# Lecture Notes: Designing a Helical Minibinder against Protein Smg Homolog

The target is Protein Smg homolog, from Gammaproteobacteria.

Target sequence: MKENVLDVLMYLFETYIDADEEPEPNQNVLRGELVRAGFGSTEIDRALDWLDGLTENHDSLAFHPQTDSSTRVYSDVERERLDSHARGFILYLEQIGILSPTQREILVDRLLALESPDIDVEQIKWVVLMVLFSQPGQEMAYARMEDLVFEENTGLIH

Starting binder sequence: SEELKRLIKRYYRLKKRAIISFVVMAHGYKMAEEDPGNKEEYEKLFRRARKAFYKNLLEMIETHKQIMAVLAQ

Computed backbone of the complex, before any changes:
């Protein structure tokens, strides 16, 4: 049984996007197709809700506004999901100007919505790029972050 | 207007496609390092997803420009 958001997104990519096709516009038909492909209804709901959270307005971010340069205080729930390495990396991106406080709150919200038990720095890098490319006018920050993700000395994919 | 509604619907459709492509691109990038026995397969996945990502991103940016032009009238 396929059990995570990534597996659903991989299926959607292979079936529709790589083939330059459109998924079924009727959500019930699409859900039925995903069930027939072997996904559980819970995993389908998590994947589709996660996508909707990235494509909709981020009204929930009003709960964590910060307007100064002081270190963000993380709740117990957030600390259980984001360890000291993860929190330190987010702080670093904020200190070097890649993330604004508003974008940091979007990032934290989207990371927690993944419902993954372990969120590591590599996963954070990719979600940061997603947050940045989804916002017009953030091309400079995106370019700086893309350089961090695609390290030139790794020999990765050239 | 109906034109504006069509453009907004197209924008969010393209955004979803770009997001999915980006996640797959990140996965291919990661797995090419973590699973070197399948490196070539993951590099092909990365390249396919990157192509799809930029195609949908560029169309999304163009659609956003069209929306802003309609709103400026």
């Amino acid at each position: 049984m396929k059990e995570n958001v990534l597996d659903v997104l991989m299926y959607l990519f292979e079936t529709y996007i790589d083939a330059d096709e459109e998924p079924e516009p009727n959500q019930n038909v699409l859900r039925g197709e995903l069930v027939r492909a072997g996904f559980g209804s819970t995993e389908i709901d998590r994947a589709l809700d996660w996508l909707d959270g990235l494509t909709e307005n981020h009204d929930s971010l009003a709960f964590h506004p910060q307007t100064d340069s002081s270190t963000r205080v993380y709740s117990d729930v957030e600390r259980e999901r984001l360890d000291s390495h993860a929190r330190g990396f987010i702080l670093y991106l904020e200190q070097i100007g890649i993330l604004s406080p508003t974008q940091r709150e979007i990032l934290v919200d989207r990371l927690l919505a993944l419902e993954s038990p372990d969120i590591d720095v590599e996963q954070i890098k990719w979600v940061v790029l997603m947050v940045l490319f989804s916002q017009p006018g953030q091309e400079m920050a995106y370019a700086r972050m893309e350089d961090l993700v695609f390290e030139e000395n790794t020999g990765l994919i050239h | 207007s109906e034109e504006l509604k069509r453009l907004i619907k197209r924008y969010y459709r393209l955004k979803k496609r770009a997001i999915i492509s980006f996640v797959v691109m990140a996965h291919g990038y990661k797995m090419a390092e973590e699973d070197p026995g399948n490196k070539e397969e993951y590099e092909k996945l990365f390249r396919r997803a990157r192509k799809a990502f930029y195609k949908n991103l560029l169309e999304m940016i163009e659609t956003h420009k069209q929306i802003m032009a309609v709103l400026a009238q």

Every structure and every verdict on binding in these notes is computed, and nothing here has been measured.

## Step 1: V23P and A26G

Both substitutions fall in the binder's helix 1. In the starting design, the first current lead, Val23 packs against the target's Leu9, Trp50 and Met130, while Ala26 rests on the target's Trp126.

The model suggests that V23P with A26G leaves affinity for the target lower than before, so the starting design remains the current lead. The new contacts cannot be read with confidence. A likely reason is that proline and glycine both suit the middle of a helix poorly.

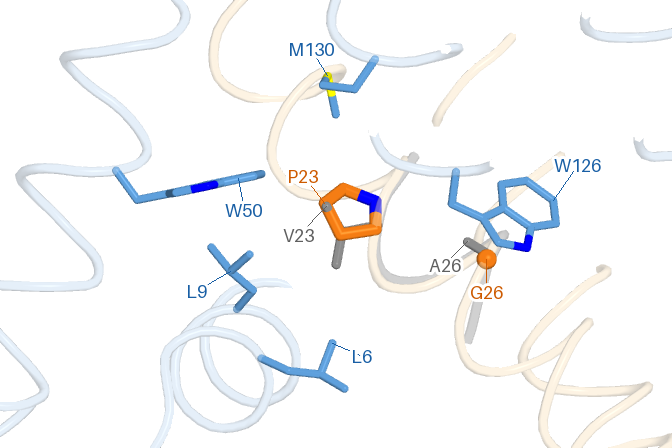
Binder substitutions V23P and A26G, old side chains in gray and new ones in orange, near the target's Leu9, Trp50, Trp126 and Met130 in blue. Each close-up shows one of several predicted models, with close polar atoms joined by dashes; the discussion ignores those that don't recur across predictions.

## Step 2: I20Y, A26G, L45Y and K55S

In helix 1, Ile20 sits among the target's Leu9, Leu12, Phe13, Ile17 and Leu51, and Ala26 again meets Trp126. In helix 2, Leu45 touches the target's Met10, and Lys55 forms a salt bridge with its Asp20.

Binding of this binder to the target, given these four substitutions, is predicted to drop sharply. The current lead is unchanged. The model does not settle on a reliable arrangement for the new side chains. Tyr20 is probably a poor fit, being bulkier and more polar than the isoleucine it replaces in a greasy pocket.

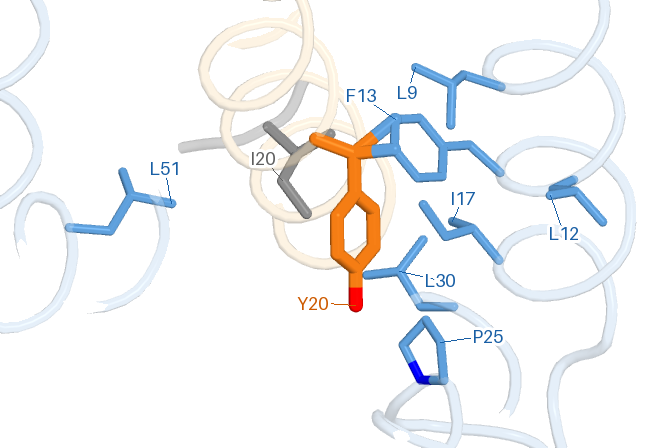
Binder substitution I20Y beside the target's Leu9, Leu12, Phe13, Ile17 and Leu51.

## Step 3: V23S and F46L

Val23, in helix 1, has the same three target neighbors as before: Leu9, Trp50 and Met130. Phe46, in helix 2, packs against the target's Ile157.

Change: V23S and F46L. Predicted effect on the binder's hold on the target: much looser. The lead stays as it was, and the variant's contacts are too uncertain to interpret. Serine is small and polar, so it may offer little to the hydrophobic side chains that Val23 covers.

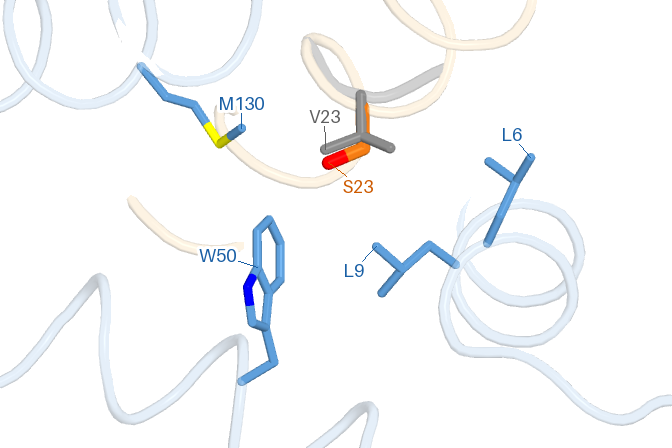
Binder substitution V23S, laid onto the earlier design's pose, near the target's Leu9, Trp50 and Met130.

## Step 4: R13Y, K16H and H64F

Two positively charged residues of helix 1 change here. Arg13 forms a salt bridge with the target's Glu22. Lys16 forms one with its Asp52 and also packs on Thr55. In helix 2, His64 lies against the target's Pro136.

The model suggests that this trio leaves affinity for the target far lower than before, and none of it is carried forward. No dependable contacts emerge for the new residues. Tyrosine is neutral and histidine mostly so, which probably weakens the pairing with the target's acids.

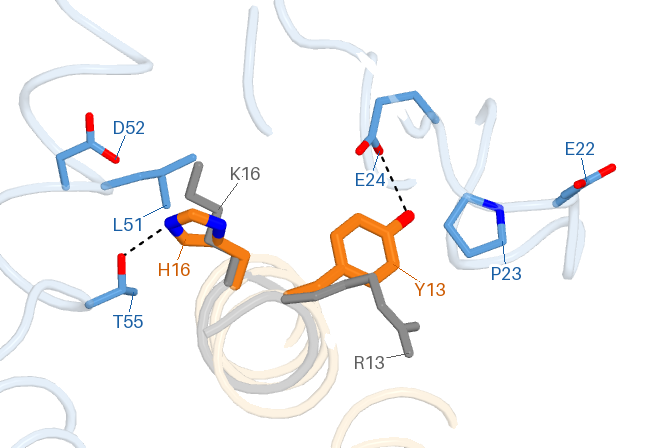
Binder substitutions R13Y and K16H near the target's Glu22, Asp52 and Thr55.

## Step 5: R17M and H27K

Arg17, in helix 1, is richly engaged. It packs on the target's Ile17, forms salt bridges with Asp20 and Glu22, and uses its side chain to hydrogen-bond the backbone of Glu21. His27, further along the helix, touches the target's Leu6.

Binding of this binder to the target, given R17M and H27K, is expected to fall steeply. The current lead holds its place. The variant's interface is not confidently placed, but methionine carries no charge and cannot replace the salt bridges, a likely part of the loss.

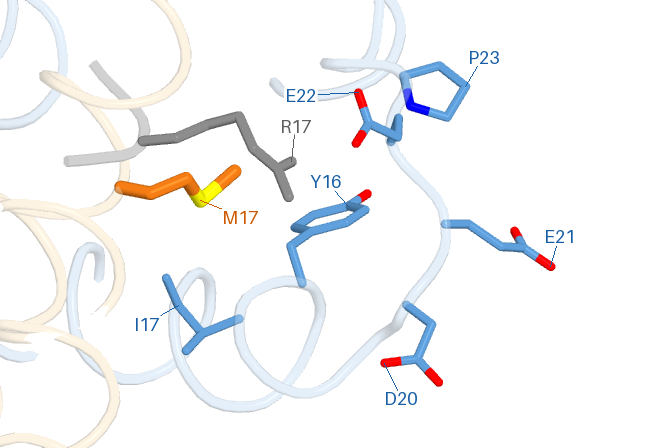
Binder substitution R17M near the target's Ile17, Asp20, Glu21 and Glu22.

## Step 6: A26K and R50Y

Ala26, in helix 1, packs on the target's Trp126. Arg50, in helix 2, has no steady partner on the target.

Change: A26K and R50Y. Predicted effect on the binder's hold on the target: tighter. Both substitutions are kept, and this design becomes the current lead. Lys26 still rests on Trp126, and Tyr50 now reaches the target's Ile157. Lys16 also gains Leu51, although Tyr12 loses Thr55, Arg13 loses its salt bridge with Glu22, and Arg17 loses its bond to the Glu21 backbone. Tyrosine's extra nonpolar surface at position 50 may help, but the two changes are not separated.

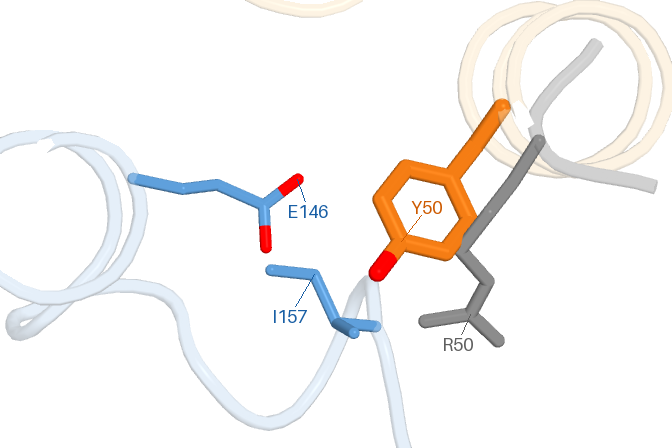
Binder substitution R50Y near the target's Glu146 and Ile157.

## Step 7: E43P, L45F and N56D

All three positions are in helix 2. Glu43 packs against the target's Leu156, Leu45 against its Met10, and Asn56 makes only marginal contact with its Ile17.

The model suggests that the combination leaves affinity for the target far lower than before. The lead from step 6 stands. The new side chains have no trustworthy placement. Proline at position 43 may disturb the helix, though the other two changes could contribute.

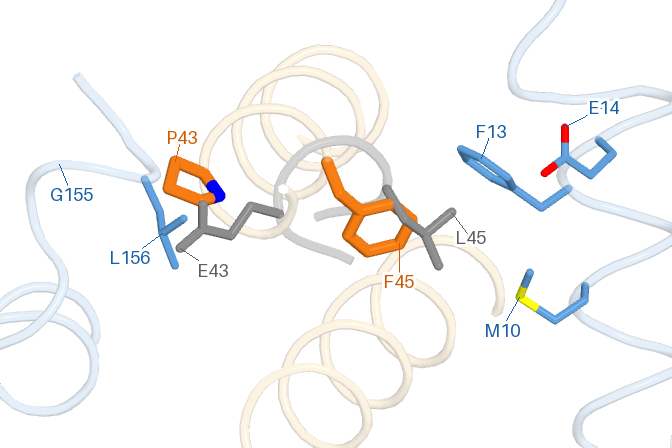
Binder substitutions L45F and E43P, laid onto the earlier design's pose, near the target's Met10, Phe13 and Leu156.

## Step 8: Y29F, A49V and F53I

Tyr29, in helix 1, packs on the target's Trp126, Phe150, Asn153 and Leu156, and hydrogen-bonds to Asn153. In helix 2, Ala49 fits against the target's Phe13, and Phe53 packs on its Phe133 and Tyr142.

Binding of this binder to the target, given these substitutions, is predicted to drop heavily. The current lead does not change. The variant's contacts remain unresolved. Phenylalanine lacks tyrosine's hydroxyl, so the link to Asn153 is probably lost.

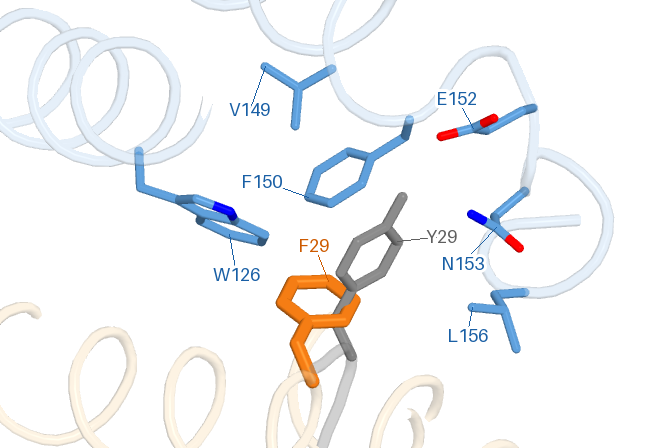
Binder substitution Y29F, laid onto the earlier design's pose, near the target's Trp126, Phe150, Asn153 and Leu156.

## Step 9: R13Y, Y29F, R48N and I67Q

In the current lead, Arg13 only grazes the target's Pro23, while Tyr29 keeps the contacts described in step 8. Arg48, in helix 2, packs on the target's Phe13 and Asp18 and forms salt bridges with Glu14 and Asp18. Ile67, also in helix 2, has no steady target contact.

Change: R13Y, Y29F, R48N and I67Q. Predicted effect on the binder's hold on the target: far looser. Nothing is carried forward, and the new interface is too unsure to describe. Asparagine is neutral, so losing Arg48's charge beside two target acids is a plausible contributor.

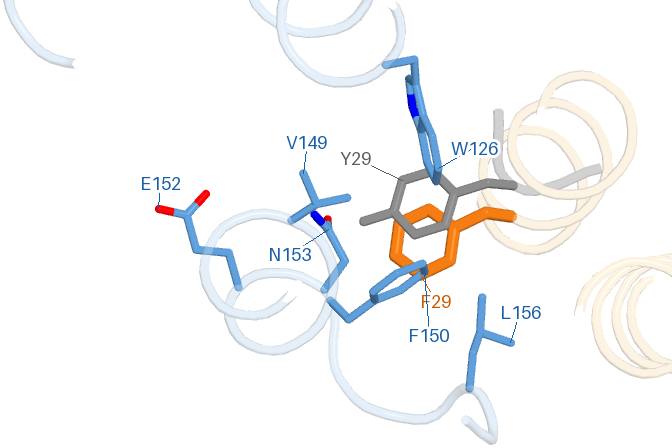
Binder substitution Y29F near the target's Trp126, Phe150, Asn153 and Leu156.

## Step 10: Y11F, K15H, F53R and Y54L

In helix 1, Tyr11 lies at the fringe of the target's Ser134 and Pro136, and Lys15 packs on Thr55 and Ser134. In helix 2, Phe53 meets the target's Phe133 and Tyr142, and Tyr54 hydrogen-bonds to Glu146.

The model suggests that the four together leave affinity for the target far lower than before. The step 6 design is still the lead. No firm contacts can be assigned to the replacements. Leucine has no polar side-chain group with which to keep the bond to Glu146, one probable cost among several.

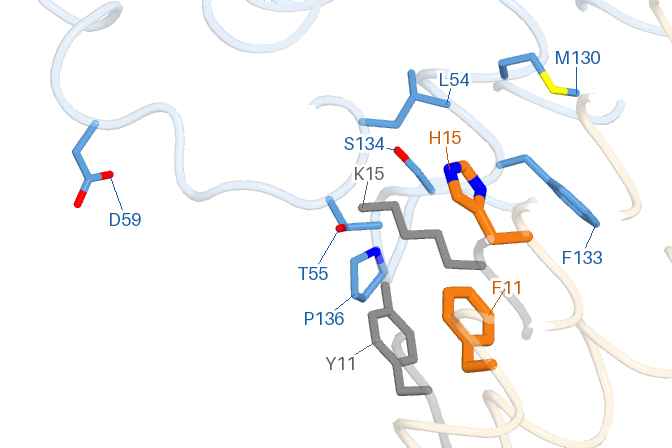
Binder substitutions K15H and Y11F near the target's Thr55, Phe133, Ser134 and Pro136.

## Step 11: R10E, V24A and L57Y

Arg10, in helix 1, has no steady target contact. Val24, in the same helix, packs on the target's Met10 and Phe13. Leu57, in helix 2, packs on its Phe133.

Binding of this binder to the target, given these three substitutions, is predicted to rise. All three are carried forward in a new current lead. Glu10 still touches nothing steadily, while Ala24 and Tyr57 keep their predecessors' partners. Elsewhere, Tyr12 regains Thr55 and Arg13 regains its salt bridge with Glu22, while Ile20 loses Leu9 and Phe46 loses Ile157. The recovered charge pair may help, but the contacts do not show which substitution matters.

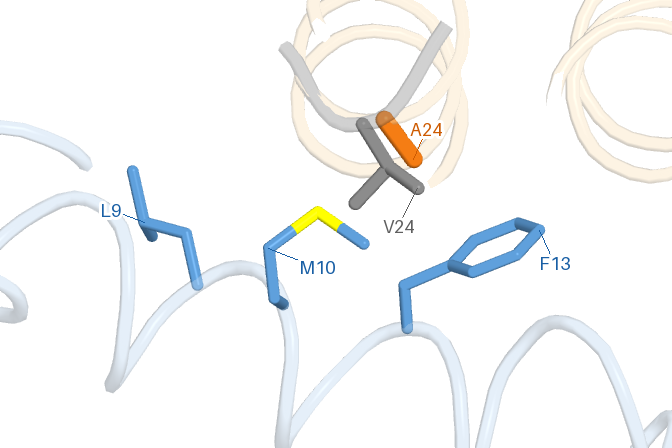
Binder substitution V24A near the target's Leu9, Met10 and Phe13.

## Step 12: K16E and F46Q

In the current lead, Lys16 packs on the target's Leu51 and Thr55 and pairs with Asp52. Phe46 packs on its Phe150 and Leu156.

Change: K16E and F46Q. Predicted effect on the binder's hold on the target: much looser. The step 11 design remains the lead. The binder shifts on the target. Glu16 has only faint contact with Gln27 and Leu30, and Gln46 with Trp126. Arg13 trades Glu22 for packing on Glu24, and Arg17 loses its salt bridge with Asp20. A negative charge at position 16 would probably be repelled by Asp52.

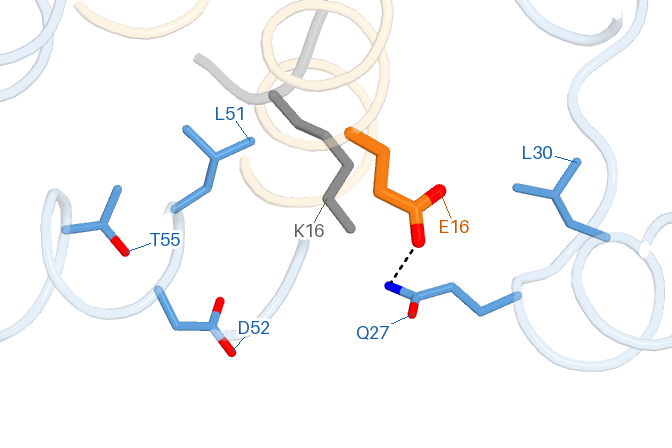
Binder substitution K16E near the target's Gln27, Leu30, Leu51, Asp52 and Thr55.

## Step 13: F22L, K26Y and E43Q

Phe22, in helix 1, packs on the target's Trp126, Leu129, Met130 and Phe133. Lys26 rests on Trp126, and Glu43, in helix 2, touches Leu156.

The model suggests that this set leaves affinity for the target about where it was, so the current lead is retained without these changes. Leu22 keeps only Met130 and Phe133. Tyr26 keeps Trp126 and adds Leu6 and Gln123, and Gln43 stays on Leu156. Arg13 and Arg17 now pair with Glu24, at the cost of Arg13's contact with Glu22 and Arg17's bond to the Glu21 backbone. Gains and losses may roughly cancel.

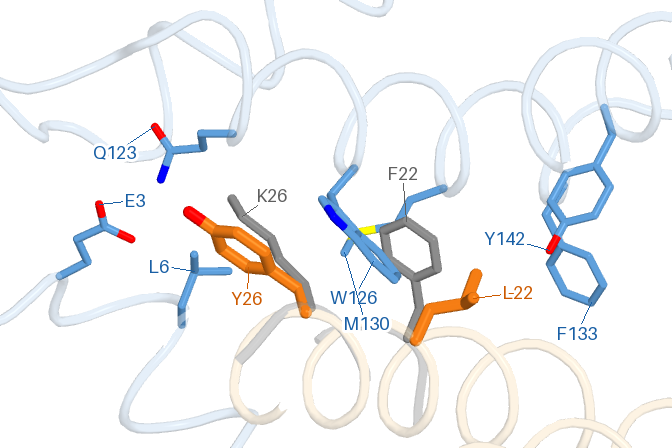
Binder substitutions F22L and K26Y near the target's Leu6, Gln123, Trp126, Met130 and Phe133.

## Step 14: K44R, Y54W, E59L and M60K

All four positions are in helix 2. Lys44 and Glu59 have no steady target contact. Tyr54 packs on and hydrogen-bonds to the target's Glu146, and Met60 only skims its Phe133.

Binding of this binder to the target, given these four substitutions, is predicted to improve. They are all kept, giving a new current lead. Trp54 holds on to Glu146 and adds packing on Tyr142, while Lys60's side chain hydrogen-bonds the backbone of Phe133. Arg44 and Leu59 remain without steady contact. Tyr12 also gains His58, and Tyr50 gains Phe150. Tryptophan's larger aromatic surface may contribute, but no single change can be credited.

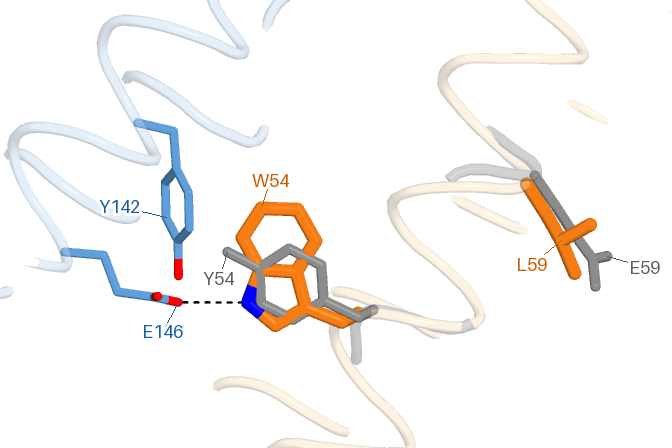
Binder substitutions Y54W and E59L near the target's Tyr142 and Glu146.

## Step 15: K16F, F22N and F46I

Lys16 still packs on the target's Leu51 and Thr55 and pairs with Asp52. Phe22 still covers Trp126, Leu129, Met130 and Phe133, and Phe46 now packs on Phe150.

Change: K16F, F22N and F46I. Predicted effect on the binder's hold on the target: far looser. The step 14 design stays in the lead, and the variant's contacts cannot be trusted. Asparagine is polar and probably sits badly in Phe22's hydrophobic surroundings.

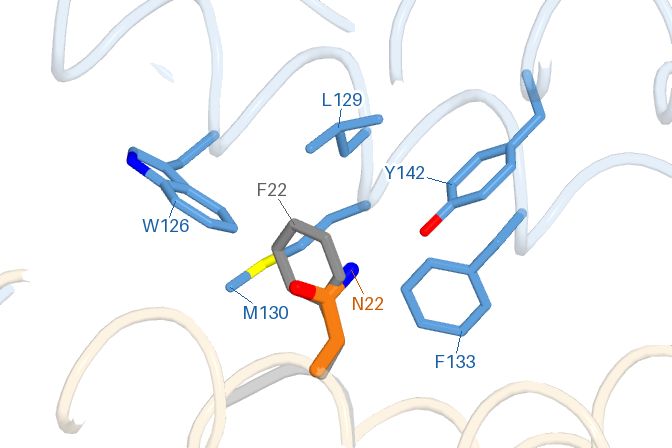
Binder substitution F22N near the target's Trp126, Leu129, Met130 and Phe133.

## Step 16: Y11L, K15P, K55L and K60N

In helix 1, Tyr11 remains at the edge of the target's Ser134 and Pro136, while Lys15 packs on Thr55 and Ser134 and its side chain hydrogen-bonds the Ser134 backbone. In helix 2, Lys55 pairs with Asp20, and Lys60 bonds to the Phe133 backbone.

The model suggests that these substitutions leave affinity for the target far lower than before, and none is kept. Leu11, Leu55 and Asn60 have no steady target contact, and Pro15 has only slight contact with Thr55 and Phe133. Ala18 gains Phe133, but Tyr12 loses His58, Lys16 loses Leu51 and Ile19 loses Trp50. Uncharged Leu55 cannot pair with Asp20, which is probably one of several costs.

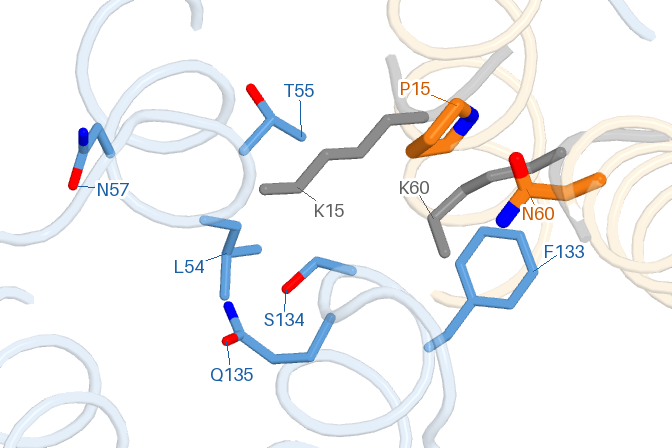
Binder substitutions K15P and K60N near the target's Thr55, Phe133 and Ser134.

## The final design

The design from step 14 is the overall best, and its predicted binding is far better than the starting design's. It carries A26K and R50Y, then R10E, V24A and L57Y, then K44R, Y54W, E59L and M60K.

Final binder sequence: SEELKRLIKEYYRLKKRAIISFVAMKHGYKMAEEDPGNKEEYERLFRRAYKAFWKNYLLKIETHKQIMAVLAQ

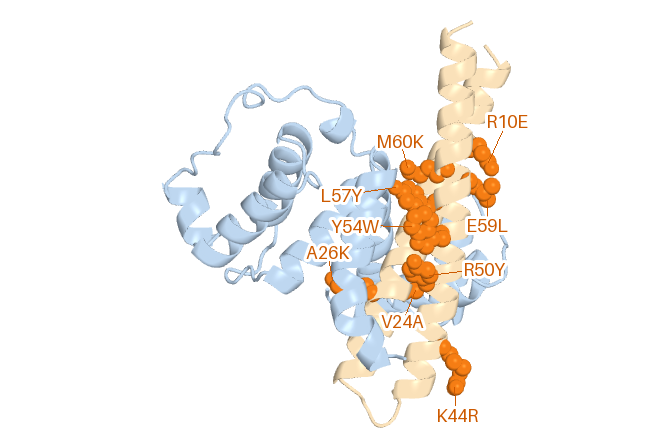
The whole final complex, with the target in pale blue, the binder in pale orange, and the side chains that differ from the start as orange spheres.

## What this target wants from a binder

The predictions favor a hydrophobic stripe on helix 1. Ile19, Ile20, Phe22 and Val23 cover target residues that include Leu12, Phe13, Trp50, Leu51, Met130 and Phe133. Polar replacements at 22 and 23 appear only in losing sets, whereas leucine at 22 appears in a set that breaks even.

Around that stripe, the predictions favor positive charge. Arg13, Lys16, Arg17, Arg48 and Lys55 face the target's Glu14, Asp18, Asp20, Glu22 and Asp52. Every set that removes one of these charges is predicted to do far worse, though always alongside other changes.

On helix 2, aromatic side chains look favorable at 50, 54 and 57, near the target's Phe133, Tyr142, Glu146 and Phe150. Phe46 and Phe53 are also best left alone on this evidence, as is Tyr29 on helix 1, where even phenylalanine appears only in losing sets. Position 26 is more forgiving: lysine and tyrosine both seem acceptable, while glycine appears only in losing sets.

The predictions advise against proline within either helix, neutral or acidic replacements in the positive rim, and polar residues in the hydrophobic stripe. Because substitutions were always tried in groups, these are leads for single-change tests, not settled rules.